Researcher: The target is a HEAT repeat domain-containing protein from Methanocella: MSDIAGLKDRDPKVRKKAVIAVGDAGGSGAVEELIALLDDPDDDVRLEAVVALGKIGDPRAVEPLIKKLKSYDYFYVRKKAGYTLYTFLKQERLDEGLRQKIRANWRSWYLT

The starting nanobody, numbered sequentially along its chain, is: QVQLQESGGGLVQAGGSLRLSCAASGSSITLDLMGWYRQAPGKQRELLASIFEFGFTNYADSVKDRFTISRDNAKNTVYLQINSLKPEDTAVYYCNSKLIRGPDSAIEYWGQGTQVTVSS

Co-folded model of the target and the binder:
């Protein structure tokens, strides 16, 4: 069972571990909470939320990840968001509208 | 094991055109990024063009008006159309591909190269 309660803990180390556990579990039950954690004050929690959303693969994450990609977050967090959005493009059944939103905002960061 | 096989090189007169092809074999998975480099004698290998599985392209400024990259994902094949060839384009042209494993991690594959020689 996911550690959803840990996602709200005061200690960012506890939140980080909970995010990793929820992502590894792969269920869509915590997707909205993980999306909220994209704005967590701790950069490791934000990074792991990006990773977890990619592992879960729920398309609700697409627009929030595009927002993260275009934000003023640290480069390594934004780069992970770019990679995660690339993994959504590889999903065969991704809605065409969402696919086009990714294509419009995705940049070839891997070459730089 | 992915293997890249270039074809389409050869001798051509200045002003001519060639179409280079590079087919990937040894895996059924689509390669994330495919591209073309060249290396003239005594010079560093330079990136000419690359293309992602989903169609995003990049070109070196020096060639973007004369070279066009395209790919056929079903065949795992990348093409480079090279027009208005100049003697300065004489080089070994290498196919390159990457299988992206993470934001900073990729498995890279290289072809053996194909010679393009442009005579005046």
């Amino acid at each position: 069972m996911s550690d959803i309660a840990g996602l709200k803990d005061r200690d960012p180390k506890v939140r980080k571990k909970a995010v990793i556990a929820v992502g590894d579990a792969g269920g869509s039950g915590a997707v909205e909470e993980l999306i909220a954690l994209l704005d967590d004050p701790d950069d490791d929690v934000r990074l792991e939320a990006v990773v977890a959303l990619g592992k879960i693969g729920d398309p609700r994450a697409v627009e929030p990840l595009i927002k993260k990609l275009k934000s003023y977050d640290y480069f390594y967090v934004r780069k992970k968001a770019g990679y995660t959005l690339y993994t959504f493009l590889k999903q065969e059944r991704l809605d065409e509208g969402l696919r086009q939103k990714i294509r419009a905002n995705w940049r070839s960061w891997y070459l730089t | 094991q992915v293997q890249l096989q270039e074809s389409g090189g050869g001798l051509v007169q200045a002003g001519g055109s060639l179409r280079l092809s590079c087919a990937a074999s040894g895996s059924s998975i689509t390669l994330d990024l495919m591209g073309w480099y060249r290396q003239a004698p005594g010079k560093q290998r330079e990136l000419l063009a690359s293309i992602f599985e989903f169609g995003f392209t990049n070109y070196a400024d020096s060639v973007k008006d004369r070279f066009t990259i395209s790919r056929d994902n079903a065949k795992n094949t990348v093409y480079l159309q090279i027009n208005s060839l100049k003697p300065e384009d004489t080089a070994v042209y290498y196919c390159n591909s990457k299988l992206i494993r993470g934001p900073d991690s990729a498995i890279e594959y290289w072809g053996q190269g194909t010679q393009v020689t442009v005579s005046s």

Modeller: All structures and binding outcomes here are computed predictions, with no experiment behind them.

Researcher: The binder's Phe52, in CDR2, rests against the target's Trp106 and Ser108. Does Phe52→Val improve predicted binding?

Modeller: Yes, greatly, and this mutant becomes the parent sequence. Valine keeps both contacts while the pose shifts, bringing binder Leu33 and Leu47 against target Thr112. The smaller side chain probably lets the surfaces settle closer.

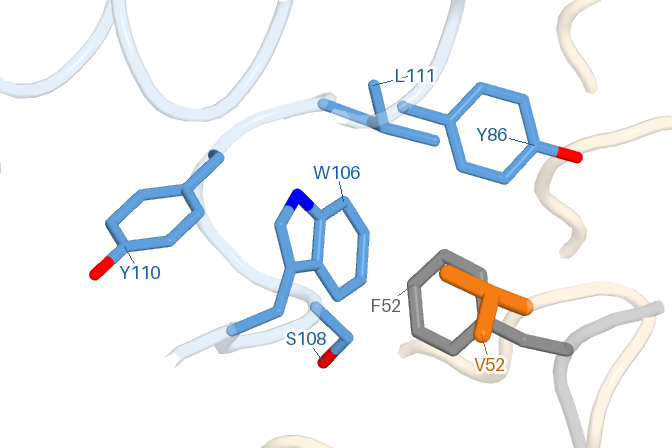
Phe52→Val, with the old side chain gray, the new one orange, and target residues including Tyr86, Trp106 and Ser108 blue. The close-ups each come from a single predicted structure, whose polar contacts are dashed; the text counts only contacts that most of the models share.

Researcher: Binder Phe56 now touches target Trp106, while Pro103, in CDR3, meets the target's Val51, Gly54, Lys55, Lys80 and Thr84. True or false: Phe56→Gln + Pro103→Val binds about as well as the parent sequence?

Modeller: False; it is predicted to bind better, and both replacements carry forward. Gln56 hydrogen-bonds to the target backbone from Trp106 to Ser108, and Val103 covers much the same helical patch, adding target Thr87. An amide suits exposed loop backbone, but either replacement could explain the gain.

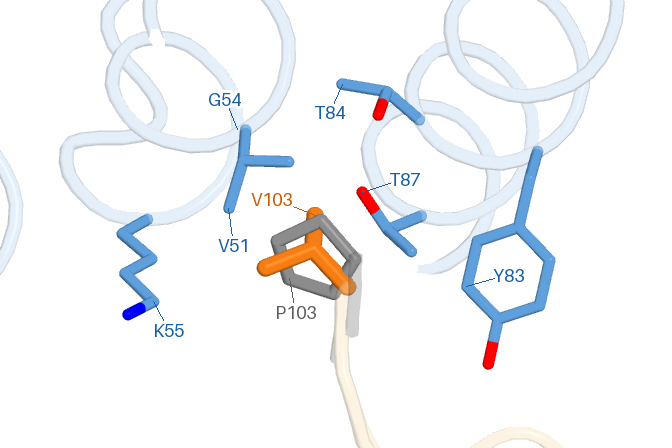
Pro103→Val beside target Val51, Gly54, Lys55 and Thr87.

Researcher: Binder Ser50 hydrogen-bonds to target Ser108, and binder Asp104 forms a salt bridge with target Lys55. Does Ser50→Leu + Asp104→Glu leave binding unchanged?

Modeller: No, predicted binding goes up, and both join the parent sequence. Leu50 lies against target Ser108, Trp109 and Thr112, while Glu104 keeps the salt bridge and reaches target Val51. Extra buried surface at either position may be responsible.

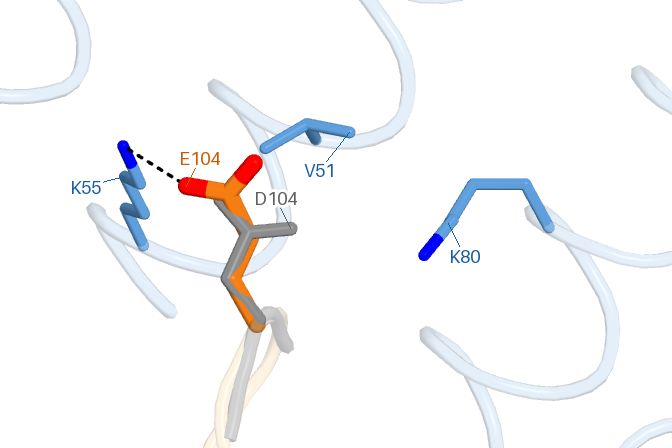
Asp104→Glu with target Val51, Lys55 and Lys80.

Researcher: Binder Leu33, in CDR1, touches target Leu111, on the same stretch that Leu50 covers. Would Leu33→Pro + Leu50→Asp lose grip?

Modeller: Yes, its predicted grip loosens sharply, and no reliable pose emerges. Proline may distort the backbone, and aspartate would be costly to bury, but their effects cannot be separated.

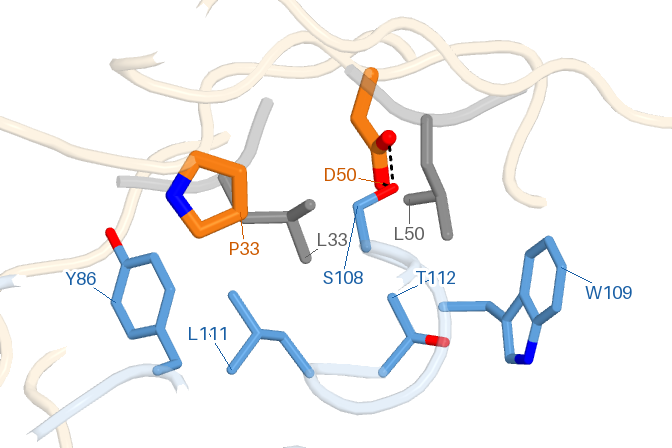
Leu33→Pro + Leu50→Asp near target Trp109, Leu111 and Thr112.

Researcher: Binder Val52 sits against target Tyr86 and Trp106. Does Val52→Tyr leave affinity intact?

Modeller: No, predicted affinity drops steeply. Tyrosine touches target Trp106 and Ser108, but binder Leu47 and Leu50 both lose target Trp109. The ring seems to wedge the neighbouring surfaces apart.

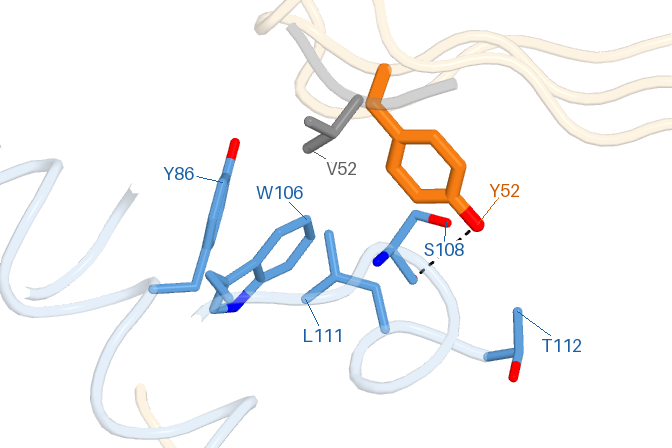
Val52→Tyr among target Tyr86, Trp106 and Ser108.

Researcher: Starting from that same valine and its two aromatic partners, does Val52→Phe improve binding?

Modeller: No, predicted binding declines greatly. Phenylalanine meets target Ser108 and Leu111, and the same leucine contacts disappear. This points to bulk as the problem, rather than tyrosine's hydroxyl.

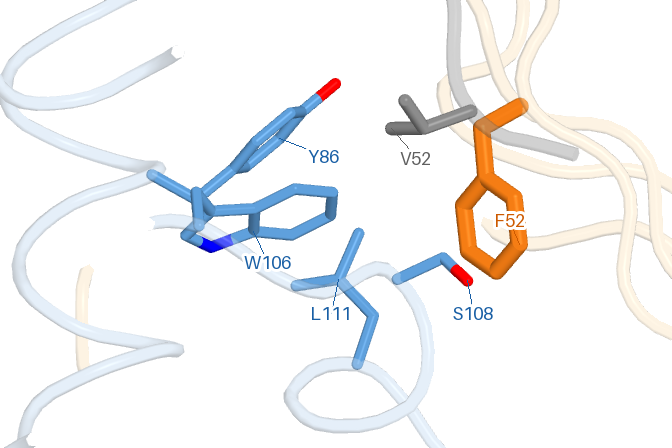
Val52→Phe with target Tyr86, Trp106, Ser108 and Leu111.

Researcher: Binder Ala106 only grazes target Tyr83. Is it true that Ala106→Ser and the parent sequence bind about equally?

Modeller: True, the predictions are about equal, and alanine stays. Serine makes the same marginal contact, so its hydroxyl probably has little to offer.

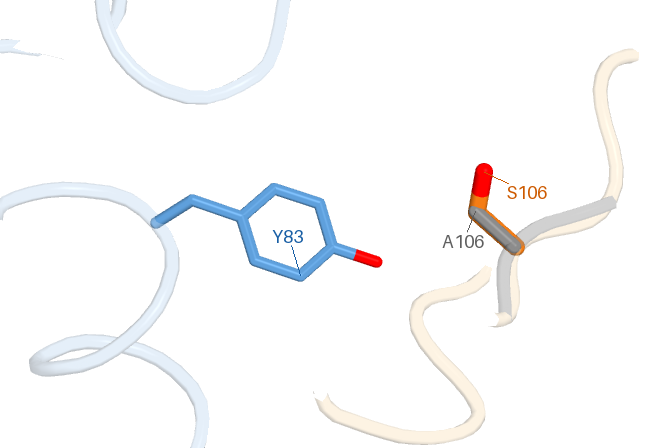
Ala106→Ser near target Tyr83.

Researcher: Binder Asn58 hydrogen-bonds to target Ser108 and touches Trp109. Binder Ile100 contacts target Tyr83, Tyr86 and Leu111, with a backbone bond to Lys90. Is binding unchanged by Asn58→Asp + Ile100→Met?

Modeller: No, computed binding goes far down, with no dependable pose. Aspartate lacks the amide's hydrogen-bond donor, and flexible methionine may fit less snugly than branched isoleucine. Either could be to blame.

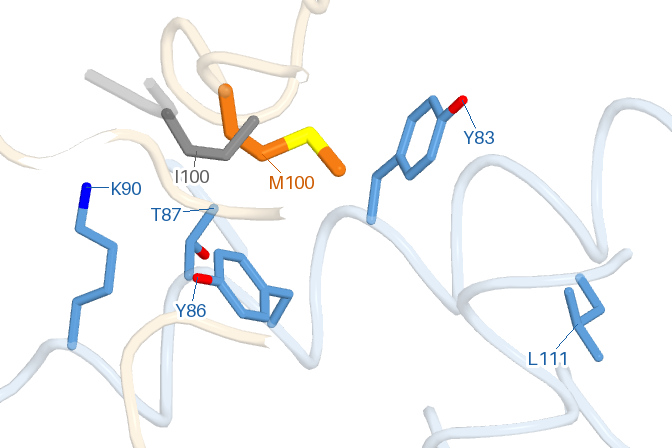
Ile100→Met among target Tyr83, Tyr86, Lys90 and Leu111.

Researcher: The backbone of binder Gly102 hydrogen-bonds to target Tyr83. Would Gly102→Tyr loosen the grip?

Modeller: Yes, the modelled grip loosens. The bond survives, so the contacts don't explain it; the loop may prefer glycine's backbone freedom.

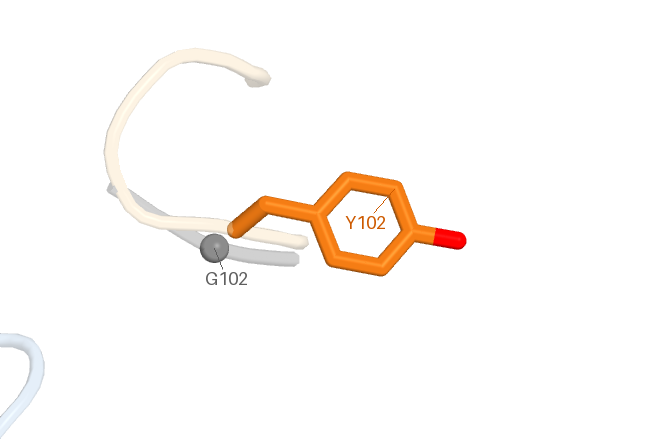
Gly102→Tyr, with no target residue near enough to draw.

Researcher: Binder Gly102 and, faintly, Ala106 both meet target Tyr83. Does affinity hold up with Gly102→Glu + Ala106→Gly?

Modeller: No, predicted affinity falls sharply. Both new residues only brush Tyr83, the backbone bond is gone, and binder Glu104 loses its salt bridge. Together they may reshape CDR3.

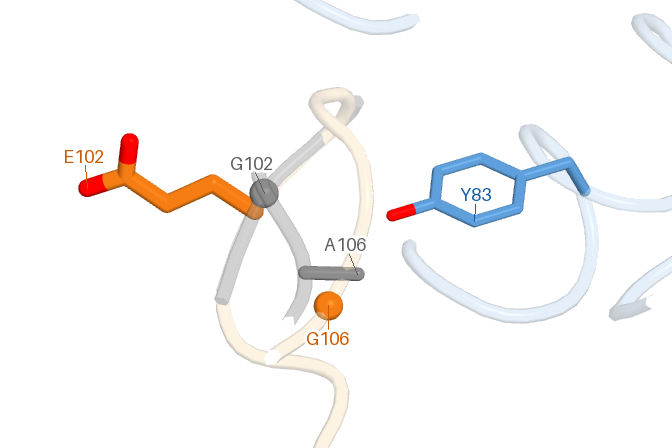
Gly102→Glu + Ala106→Gly beside target Tyr83.

Researcher: Binder Asp32 hydrogen-bonds to target Tyr86 and pairs with Lys90, while binder Leu50 covers target Ser108, Trp109 and Thr112. Does Asp32→Asn + Leu50→Asp improve on the parent sequence?

Modeller: No, predicted binding is far weaker, and the binder cannot be placed with confidence. Removing a paired charge and putting a charge into a packed site are both plausible causes.

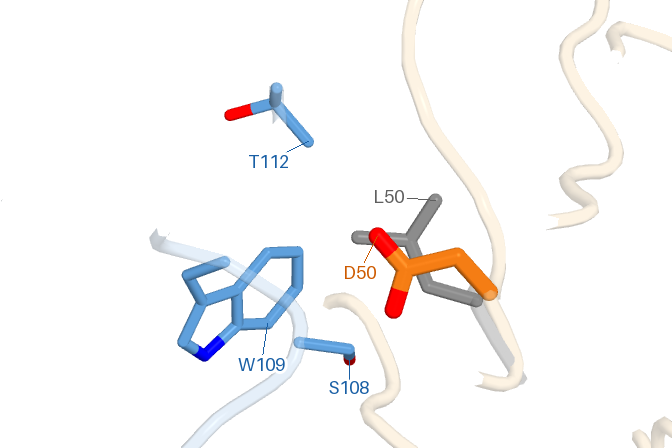
Leu50→Asp, laid onto the parent's pose, with target Ser108, Trp109 and Thr112.

Researcher: Binder Val103 rests on target Val51, Gly54, Lys55 and Thr87, and binder Ala106 skims target Tyr83. True or false: Val103→Pro + Ala106→Glu matches the parent sequence?

Modeller: False; it is expected to bind far worse. Neither new residue keeps a consistent target contact. Proline's rigidity or the added charge may displace CDR3.

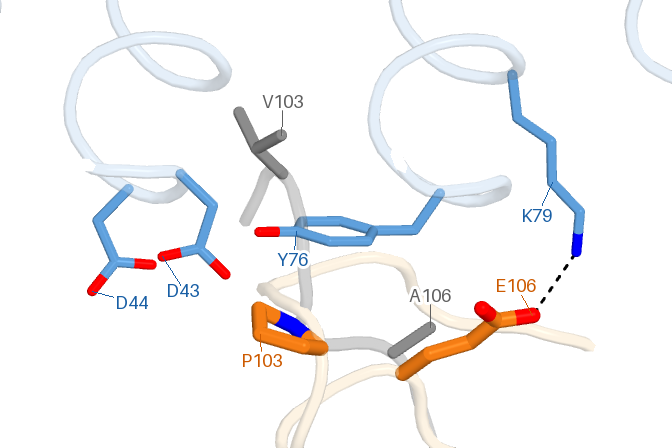
Val103→Pro + Ala106→Glu, with the old binder laid onto the new pose near target Asp43, Asp44, Tyr76 and Lys79.

Researcher: Binder Asp32 holds target Tyr86 and Lys90, whereas binder Tyr59 hardly reaches target Trp109. Does Asp32→Asn + Tyr59→Val leave binding as it is?

Modeller: No, predicted binding goes down a long way. Neither position stays in contact, although binder Glu53 takes over Tyr86 and Lys90. Both Asn32 mutants fare badly, suggesting that the charge matters, though neither isolates it.

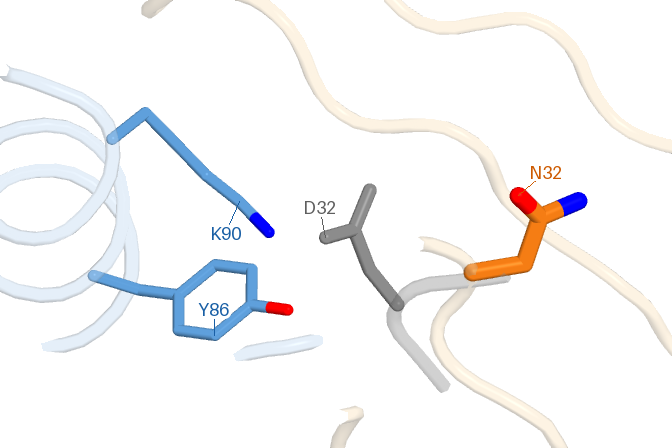
Asp32→Asn with target Tyr86 and Lys90.

Researcher: Binder Leu33 leans on target Leu111, and binder Thr57 just brushes target Ser108. Would Leu33→Asn + Thr57→Asp lose grip?

Modeller: Yes, the computed grip is much looser. Both new residues only graze those partners, and binder Gln56 loses its bond to the Ser108 backbone. Weaker hydrophobic packing or a disturbed CDR2 could account for this.

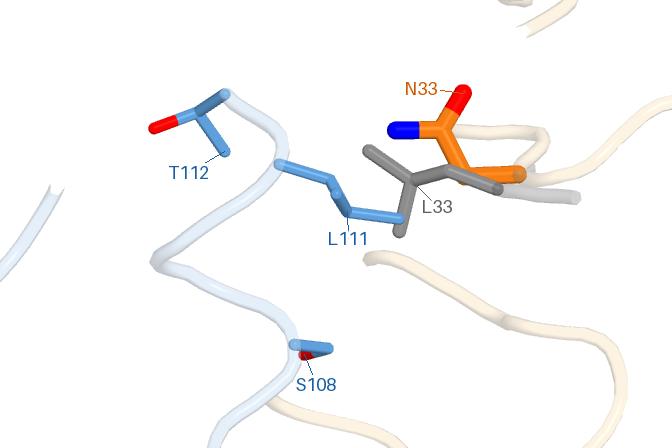
Leu33→Asn near target Ser108, Leu111 and Thr112.

Researcher: With binder Leu33 on target Leu111, and binder Val103 on the patch around target Val51, does Leu33→Ile + Val103→Asp preserve affinity?

Modeller: No, predicted affinity drops heavily. Ile33 keeps its partner, but Asp103 leaves the patch and only skims target Tyr83, while binder Glu104 loses its salt bridge. The cost of burying a carboxylate may explain this, though isoleucine could contribute.

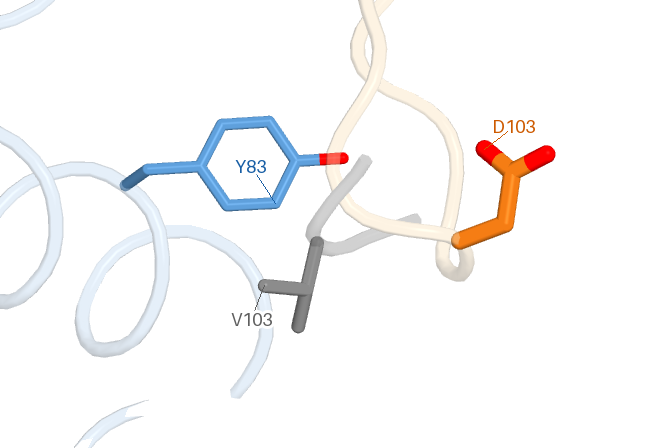
Val103→Asp near target Tyr83, with the old binder laid onto the new pose.

Researcher: Binder Leu50 contacts target Ser108, Trp109 and Thr112, and binder Ile100 nestles against target Tyr83, Tyr86 and Leu111. Does Leu50→Met + Ile100→Thr bind better?

Modeller: No, modelled binding declines greatly. Met50 loses target Ser108, and Thr100 loses target Leu111 while adding a hydrogen bond to Lys90. That bond apparently cannot offset the lost packing and CDR2 hydrogen bonds to Ser108.

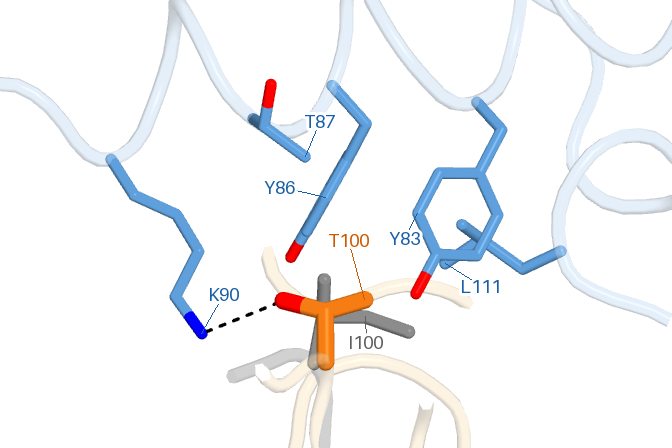
Ile100→Thr among target Tyr83, Tyr86, Lys90 and Leu111.

Researcher: Binder Leu33 touches target Leu111, and binder Tyr59 is at the edge of target Trp109. Is it true that Leu33→Phe + Tyr59→Phe binds about like the parent sequence?

Modeller: False; it is predicted to bind worse. Phe33 keeps Leu111, Phe59 has no lasting contact, and binder Leu47 and Val52 lose target Trp109 and Tyr86, respectively. The larger ring at 33 may nudge its neighbours, though the missing hydroxyl could also matter.

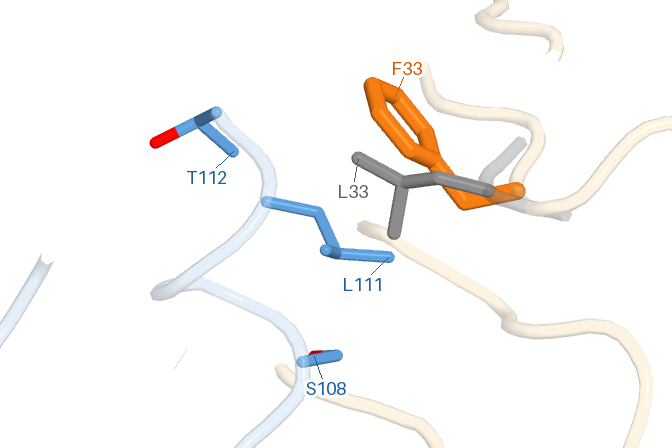
Leu33→Phe beside target Ser108, Leu111 and Thr112.

Researcher: Which design is best overall?

Modeller: It carries Ser50→Leu + Phe52→Val + Phe56→Gln + Pro103→Val + Asp104→Glu and is predicted to bind far better than the start, with a confidently modelled interface. Its sequence is: QVQLQESGGGLVQAGGSLRLSCAASGSSITLDLMGWYRQAPGKQRELLALIVEFGQTNYADSVKDRFTISRDNAKNTVYLQINSLKPEDTAVYYCNSKLIRGVESAIEYWGQGTQVTVSS

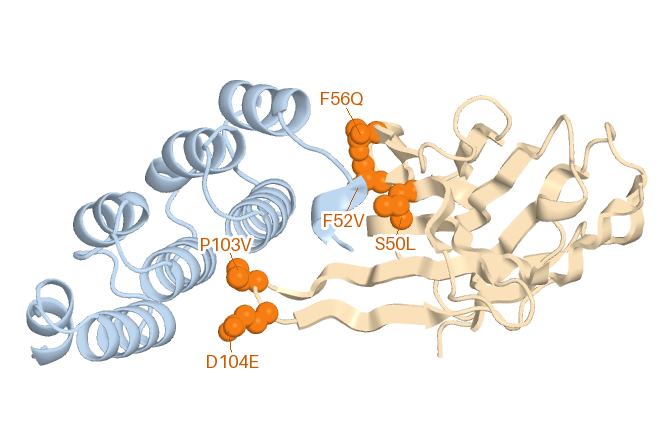
The final complex, with the target pale blue, the binder pale orange and the replaced side chains as orange spheres.

Researcher: What does this target want from a binder?

Modeller: Along the target's stretch from Trp106 to Thr112, the predictions favor a compact valine at binder position 52, leucines at 33, 47 and 50, and hydrogen-bonding amides at 56 and 58. Against the helices, they favor branched hydrophobic residues at 100 and 103, glycine at 102, and acids at 32 and 104 facing target Lys90 and Lys55. Binder Phe54 also packs into the site, but is never varied.

The clearest things to avoid are aromatic rings at 52 and tyrosine at 102, each tested alone. Paired replacements argue, less firmly, against aspartate at 50 or 103, removing the charge at 32, and replacing Leu33 or Ile100.